# Side-chain swaps in a minibinder for ATP synthase subunit delta

The target is ATP synthase subunit delta from Lachnospiraceae, possibly a single domain of it.

Target sequence: MVIKMQQTAVHNNAVVLSELPVERSEVSGVLKTIESEPLLMEFLMSPVIFYRKKEAVEKKISKAAGLSKTMTGFLLVMIRNHNERIIPDILREYLRLEDEKAGILKAELFYTDEGNLEADKKKAKASLEKLFPDAKFDFAVHQDKNLIGGYLVRCKNFEIDRSYKGQLRQLQNKLYGR

Starting binder: MTEEELRDIFARRFEKHRGKAKGMTEEELGSRMEIVVILVSILADDDEEEVEEAFDDWFDANL

Predicted complex (target, then binder):
Amino acid sequence: MVIKMQQTAVHNNAVVLSELPVERSEVSGVLKTIESEPLLMEFLMSPVIFYRKKEAVEKKISKAAGLSKTMTGFLLVMIRNHNERIIPDILREYLRLEDEKAGILKAELFYTDEGNLEADKKKAKASLEKLFPDAKFDFAVHQDKNLIGGYLVRCKNFEIDRSYKGQLRQLQNKLYGR
Amino acid sequence: MTEEELRDIFARRFEKHRGKAKGMTEEELGSRMEIVVILVSILADDDEEEVEEAFDDWFDANL
């Protein structure tokens, strides 16, 4: 029961945040800070620090992080309402909602040569646009030398294989030892 | 312990760990350093030894 109630609170607060004039980048930056500085969540969740003190300190932290007044205000409201424990999940849900609004699909690009990465990404994007003409793409890139050359891209249930592995496997079989 | 005193302690500890940063920009490091100083000022006792341990723990986590 508690897990379901927290998930509902996470979603509802993420929707509220998505309706505020905040930049996706500053929300992402707060989440990165939380994930990089474990002391921040230790401070927020401390049972021995009064909430008025937590609010005062969060103002200083938000200033140090360069946050907008709106983003700072959202965090202060979370503290005042005793929602500090779910702040990281709220920020993750916000990012998910914003990507969904923008029609952003996640794509996995497997490349072989770092020198070709930008060209491969451009080609992969063009190929995906034929399959998903109204979508934008957020690429997660992975080096896979087993492809030998070229690239492979996956998005949803589709895979576009532009690797040289078939051609180079045939050539490799002829030359054996490449 | 004041934030200024904590910055001085952090600076001394940082010199011992110079060159081990995880590829952060100077602005990113400065922002994170200020956040860490604020957090340590609240969470650590006023004992300088405990403060120095907190900074060493921070360096270990970020190196």

All structures and binding effects described here are computed predictions, not measurements.

## S31->T/I42->A

What does S31->T/I42->A do to the binder's affinity? It raises predicted affinity greatly, and this candidate becomes the baseline. The starting binder has no reliable placement on the target. Now A42, on binder helix 2, rests against target F43 and makes a backbone hydrogen bond to target K53, while T31 grazes target A64 and A65. Small alanine may let the helix settle closer, though neither swap is tested alone.

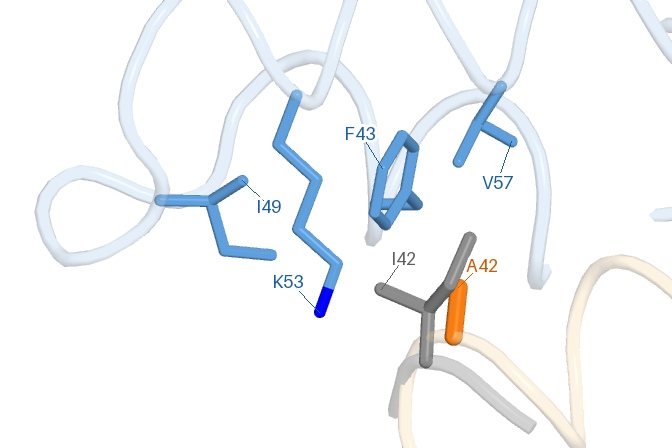
I42->A, with the old side chain in gray, the new in orange, and target F43, I49, K53 and V57 in blue. Only one of the repeated predictions is pictured each time, with dashes for its possible hydrogen bonds; the description keeps to bonds found in a majority of the models.

## E28->S/I38->M

Does E28->S/I38->M reduce affinity? Yes, predicted affinity falls sharply, so the baseline stays. Serine gives up binder E28's salt bridge to target K32, while M38 lies against target K60 and I61 as isoleucine does. Binder E3's salt bridge to target K60 and binder R32's hydrogen bond to the target S36 backbone also disappear. These polar losses plausibly explain the drop.

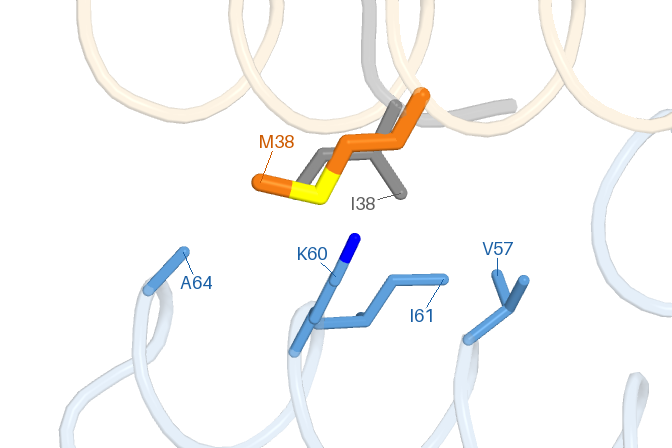
I38->M beside target V57, K60, I61 and A64.

## E34->K/L39->A/A42->S

Would you expect E34->K/L39->A/A42->S to help the binder engage? No, it is predicted to hinder engagement severely. In the baseline, binder L39 nestles among target L39, L40, F43 and I61. This candidate docks differently: K34 forms a salt bridge with target E19, A39 brushes target N13 and V16, and S42 meets target A9 and N12. Trimming leucine may remove the hydrophobic anchor for the earlier placement.

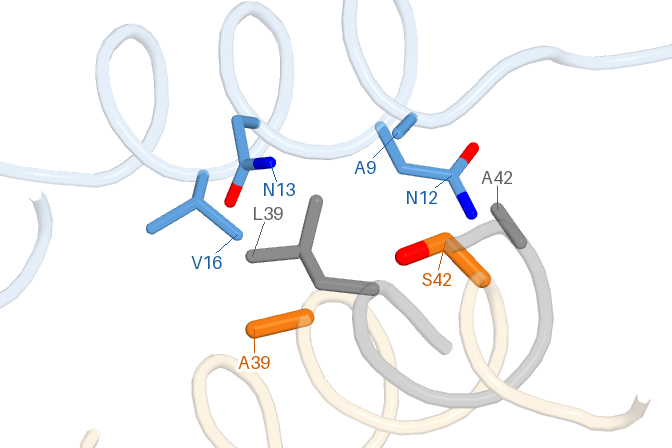
L39->A/A42->S near target A9, N12, N13 and V16, with the old binder overlaid on the new pose.

## L39->Y/L43->I

Does L39->Y/L43->I weaken or strengthen the association? It weakens the modelled association greatly, leaving no dependable placement. Both baseline leucines contact target L39 and F43. Tyrosine adds bulk and a hydroxyl, and isoleucine branches nearer the backbone, so either could spoil that hydrophobic fit.

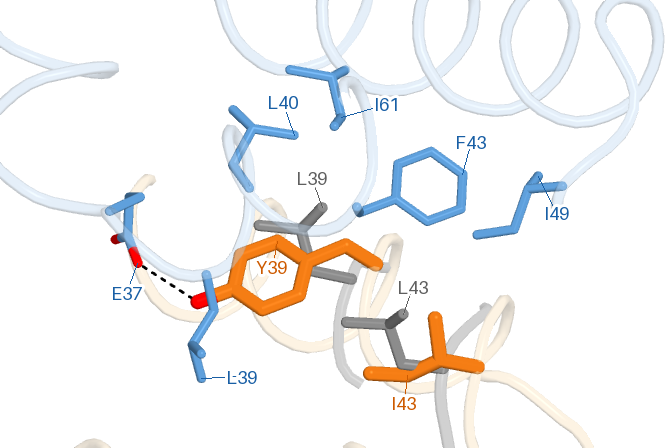
L39->Y/L43->I with target E37, L39, L40, F43, I49 and I61.

## R32->Q/W58->A

Quick check on R32->Q/W58->A: gain, loss, or wash? A large predicted loss. Binder R32 has a salt bridge to target E37 and a hydrogen bond to the target S36 backbone; neutral glutamine only hydrogen-bonds to E37. On helix 3, alanine loses W58's hydrogen bond to that glutamate, and binder E3's salt bridge goes too. New contacts from binder A61 to target P38 and binder N62 to target E37 apparently cannot compensate.

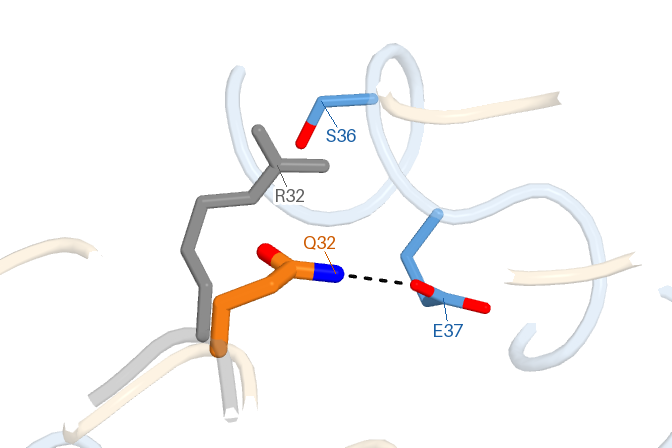
R32->Q beside target S36 and E37.

## E52->D/D56->N

Would the binder bind better or worse after E52->D/D56->N? Better, by prediction, and both swaps join the baseline. One shortens an acidic side chain and the other removes a negative charge. Neither helix 3 position holds a steady contact with the target before or after, so contacts do not explain the gain.

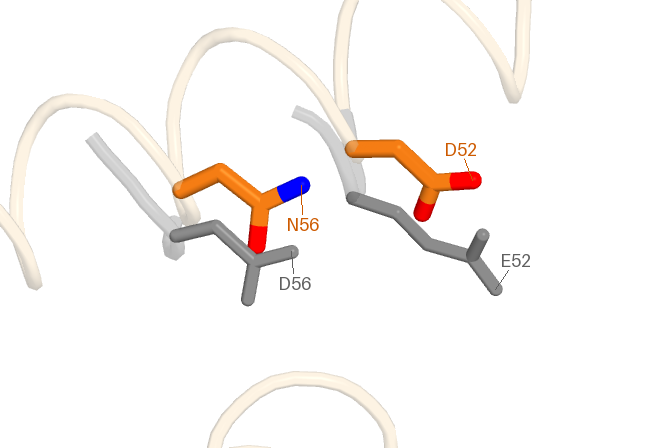
E52->D/D56->N, with no target residue near enough to draw.

## E3->Y/A42->N

What does E3->Y/A42->N do to affinity? It lowers predicted affinity considerably. On helix 1, tyrosine forfeits E3's salt bridge to target K60 and finds no stable partner. N42 leans on target K53 and V57, without alanine's F43 contact or backbone hydrogen bond. Either loss could matter, even though binder T31 and E34 now fit more closely against target A65 and A64, respectively.

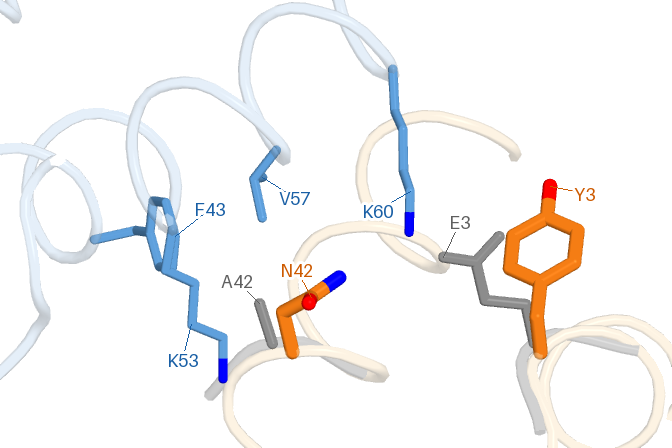
E3->Y/A42->N with target F43, K53, V57 and K60.

## E34->K/L43->R

Does E34->K/L43->R reduce affinity? Yes, predicted affinity drops steeply, and no convincing complex emerges. Baseline E34 only skims target A64, whereas L43 sits against target L39 and F43. Putting charged arginine on that greasy surface is a likely cause, although the charge reversal at binder position 34 may contribute.

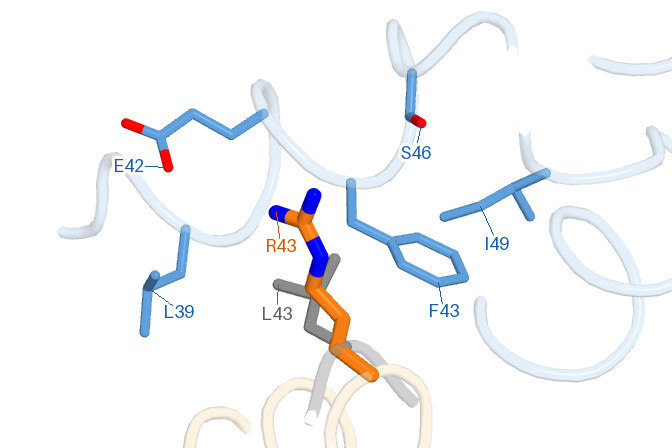
L43->R near target L39, E42, F43, S46 and I49.

## R32->H/L39->W

Would you expect R32->H/L39->W to help engagement? No, modelled engagement is far poorer, and the binder's position becomes uncertain. Histidine is shorter than arginine and mostly neutral, so it probably cannot preserve the links to target S36 and E37. Tryptophan may be too large for leucine's place among target L39, L40, F43 and I61.

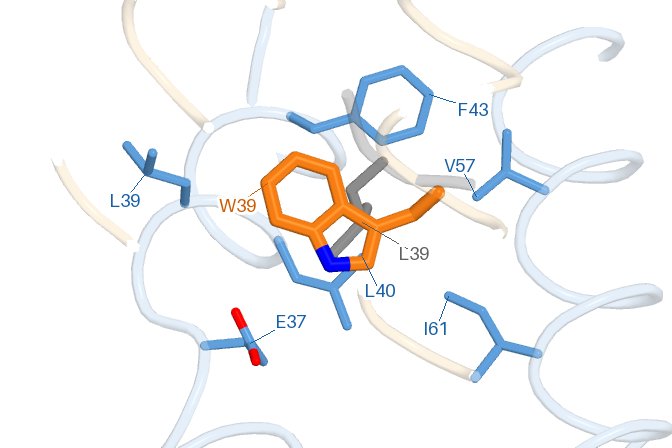
L39->W with target E37, L39, L40, F43, V57 and I61.

## R32->A/E34->D/L43->S

Does R32->A/E34->D/L43->S weaken or strengthen the association? It weakens it markedly in the prediction. A32 loses arginine's bonds to target S36 and E37, and S43 only grazes target F43, where leucine covers both target L39 and F43. D34, like glutamate, hardly reaches target A64. The polar and hydrophobic losses seem to outweigh a new contact between binder I35 and target T33.

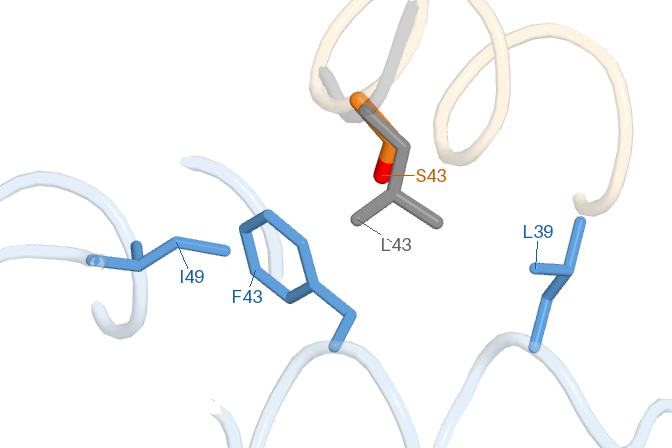
L43->S beside target L39, F43 and I49.

## T31->Y/V36->F

Is T31->Y/V36->F a gain, a loss, or a wash? A predicted wash, so neither swap is kept. Both rings replace marginal contacts: Y31 hydrogen-bonds to target T33 and lies against T33, A64 and A65, while F36 meets target L39. Binder I35 also gains contact with target T33 and E37, but binder R32 loses its salt bridge, which may cancel the benefit.

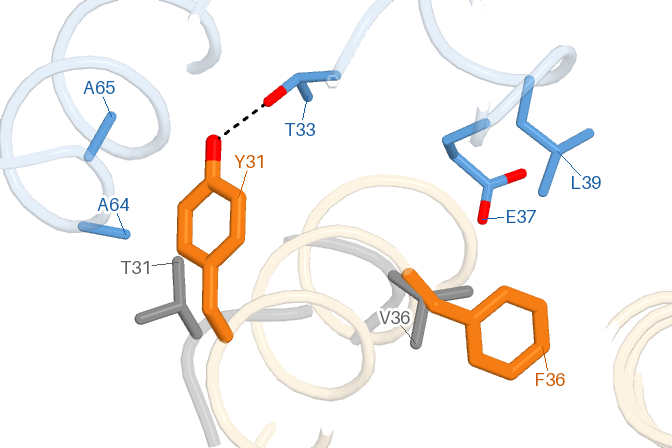
T31->Y/V36->F with target T33, E37, L39, A64 and A65.

## I35->T/A42->W/W58->N

Would binding be better or worse after I35->T/A42->W/W58->N? Far worse, by prediction, with no trustworthy bound arrangement. In the baseline, I35 touches target I61, A42 sits against target F43, and W58 hydrogen-bonds to target E37. Tryptophan may crowd alanine's space, while the other swaps shed hydrophobic surface; their effects cannot be separated.

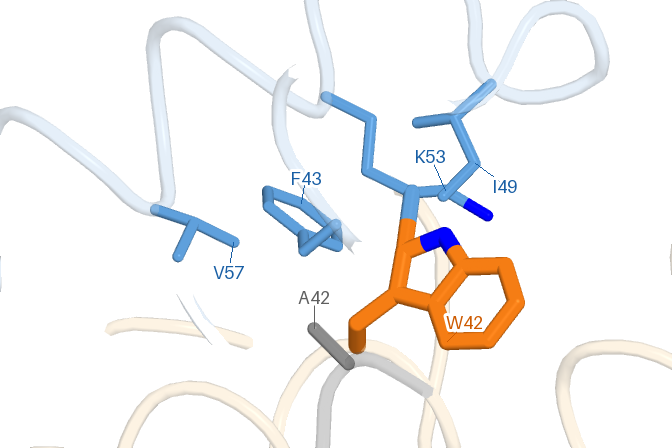
A42->W near target F43, I49, K53 and V57.

## I35->L/I38->Y

What does I35->L/I38->Y do to affinity? It lowers computed affinity substantially. L35 keeps contact with target I61 and adds E37, and Y38 still meets target K60 and I61. Further contacts appear, including a salt bridge from binder D45 to target K53, but binder R32 and A42 lose their hydrogen bonds to target S36 and K53. The new shapes may nudge the helix out of its preferred fit.

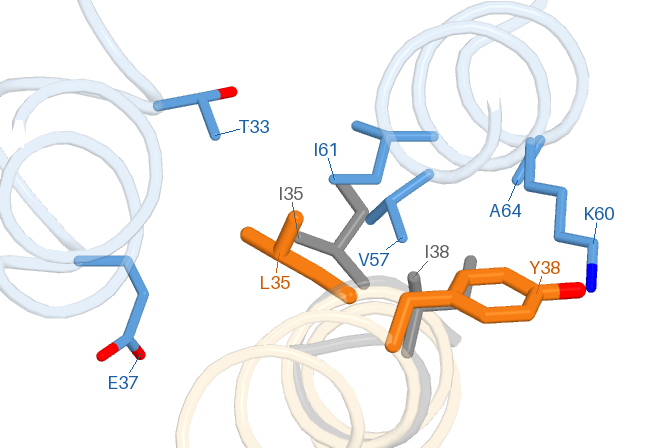
I35->L/I38->Y with target T33, E37, V57, K60, I61 and A64.

## E50->L/A54->L/A61->R

Does E50->L/A54->L/A61->R reduce affinity? No, it raises predicted affinity, and all three swaps enter the baseline. None of these helix 3 positions engages the target steadily beforehand, and L50 still does not. L54 now reaches target L39. R61 rests on target P38 and takes over from binder R32 both the salt bridge to target E37 and the hydrogen bond to the S36 backbone. Binder L39 also gains contact with target E37. Broader involvement of helix 3 plausibly accounts for the gain.

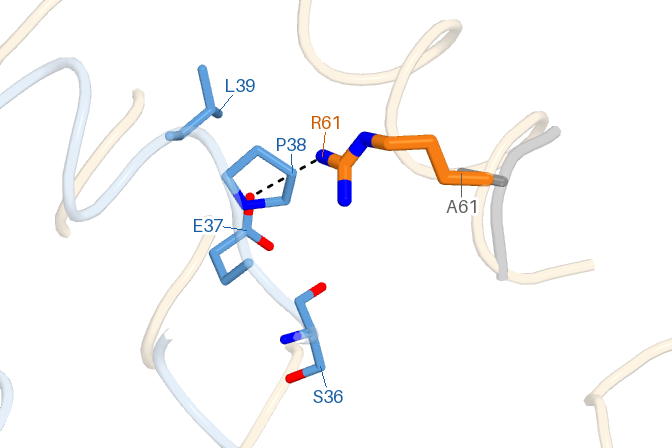
A61->R beside target S36, E37, P38 and L39.

## L39->N/R61->Q

Would you expect L39->N/R61->Q to help engagement? No, it is predicted to hinder it badly, leaving the binder without a clear placement. Asparagine brings a polar amide to leucine's hydrophobic site among target L39, L40, F43 and I61. Glutamine lacks the charge for R61's salt bridge to target E37. Both changes could contribute.

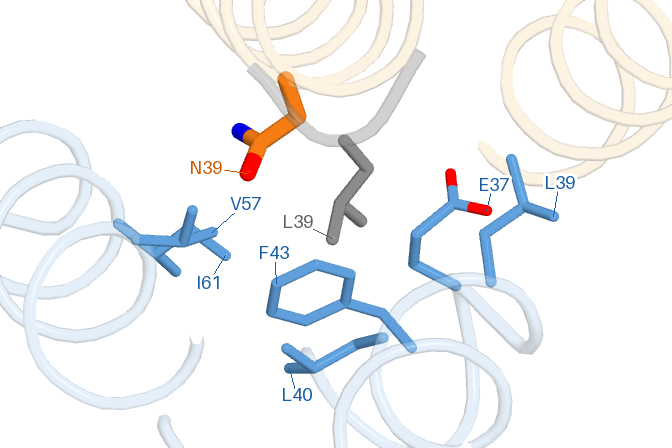
L39->N overlaid on the earlier design's pose, with target E37, L39, L40, F43, V57 and I61.

## What does this target want from a binder?

The best design carries S31->T/I42->A/E50->L/E52->D/A54->L/D56->N/A61->R. It is predicted to bind far better than the starting binder, through a confidently modelled interface.

Final binder: MTEEELRDIFARRFEKHRGKAKGMTEEELGTRMEIVVILVSALADDDEELVDELFNDWFDRNL

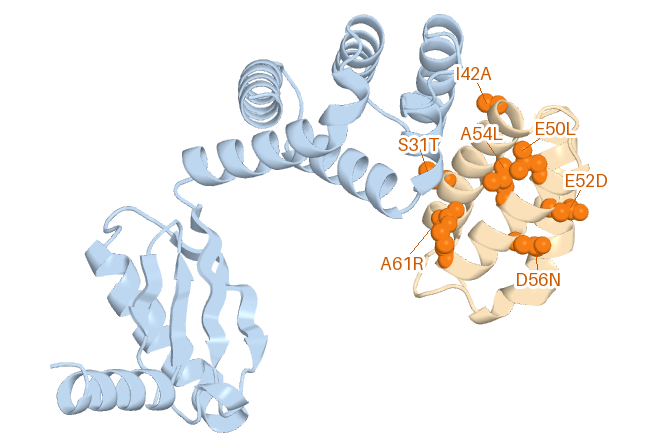
The final complex, with the target in pale blue, the binder in pale orange, and side chains that differ from the start as orange spheres.

The predictions favor medium-sized aliphatic side chains along binder helix 2: L39 and L43 against target L39 and F43, and I35 and I38 against target I61. Binder position 42 appears to suit a small residue, with alanine fitting beside target F43 and hydrogen-bonding through its backbone to target K53.

Around that core, they favor an acid at binder position 3 for target K60, leucine at 54 for target L39, a hydrogen-bond donor such as W58 for target E37, and an arginine reaching target S36 and E37, finally supplied by R61.

They disfavor candidates that make binder position 39 tiny, polar or aromatic, enlarge 42, replace I38 or L43, or surrender salt bridges without compensation. Extra contacts alone do not ensure better predicted binding. Because every candidate combines swaps, these preferences for individual positions remain inferences.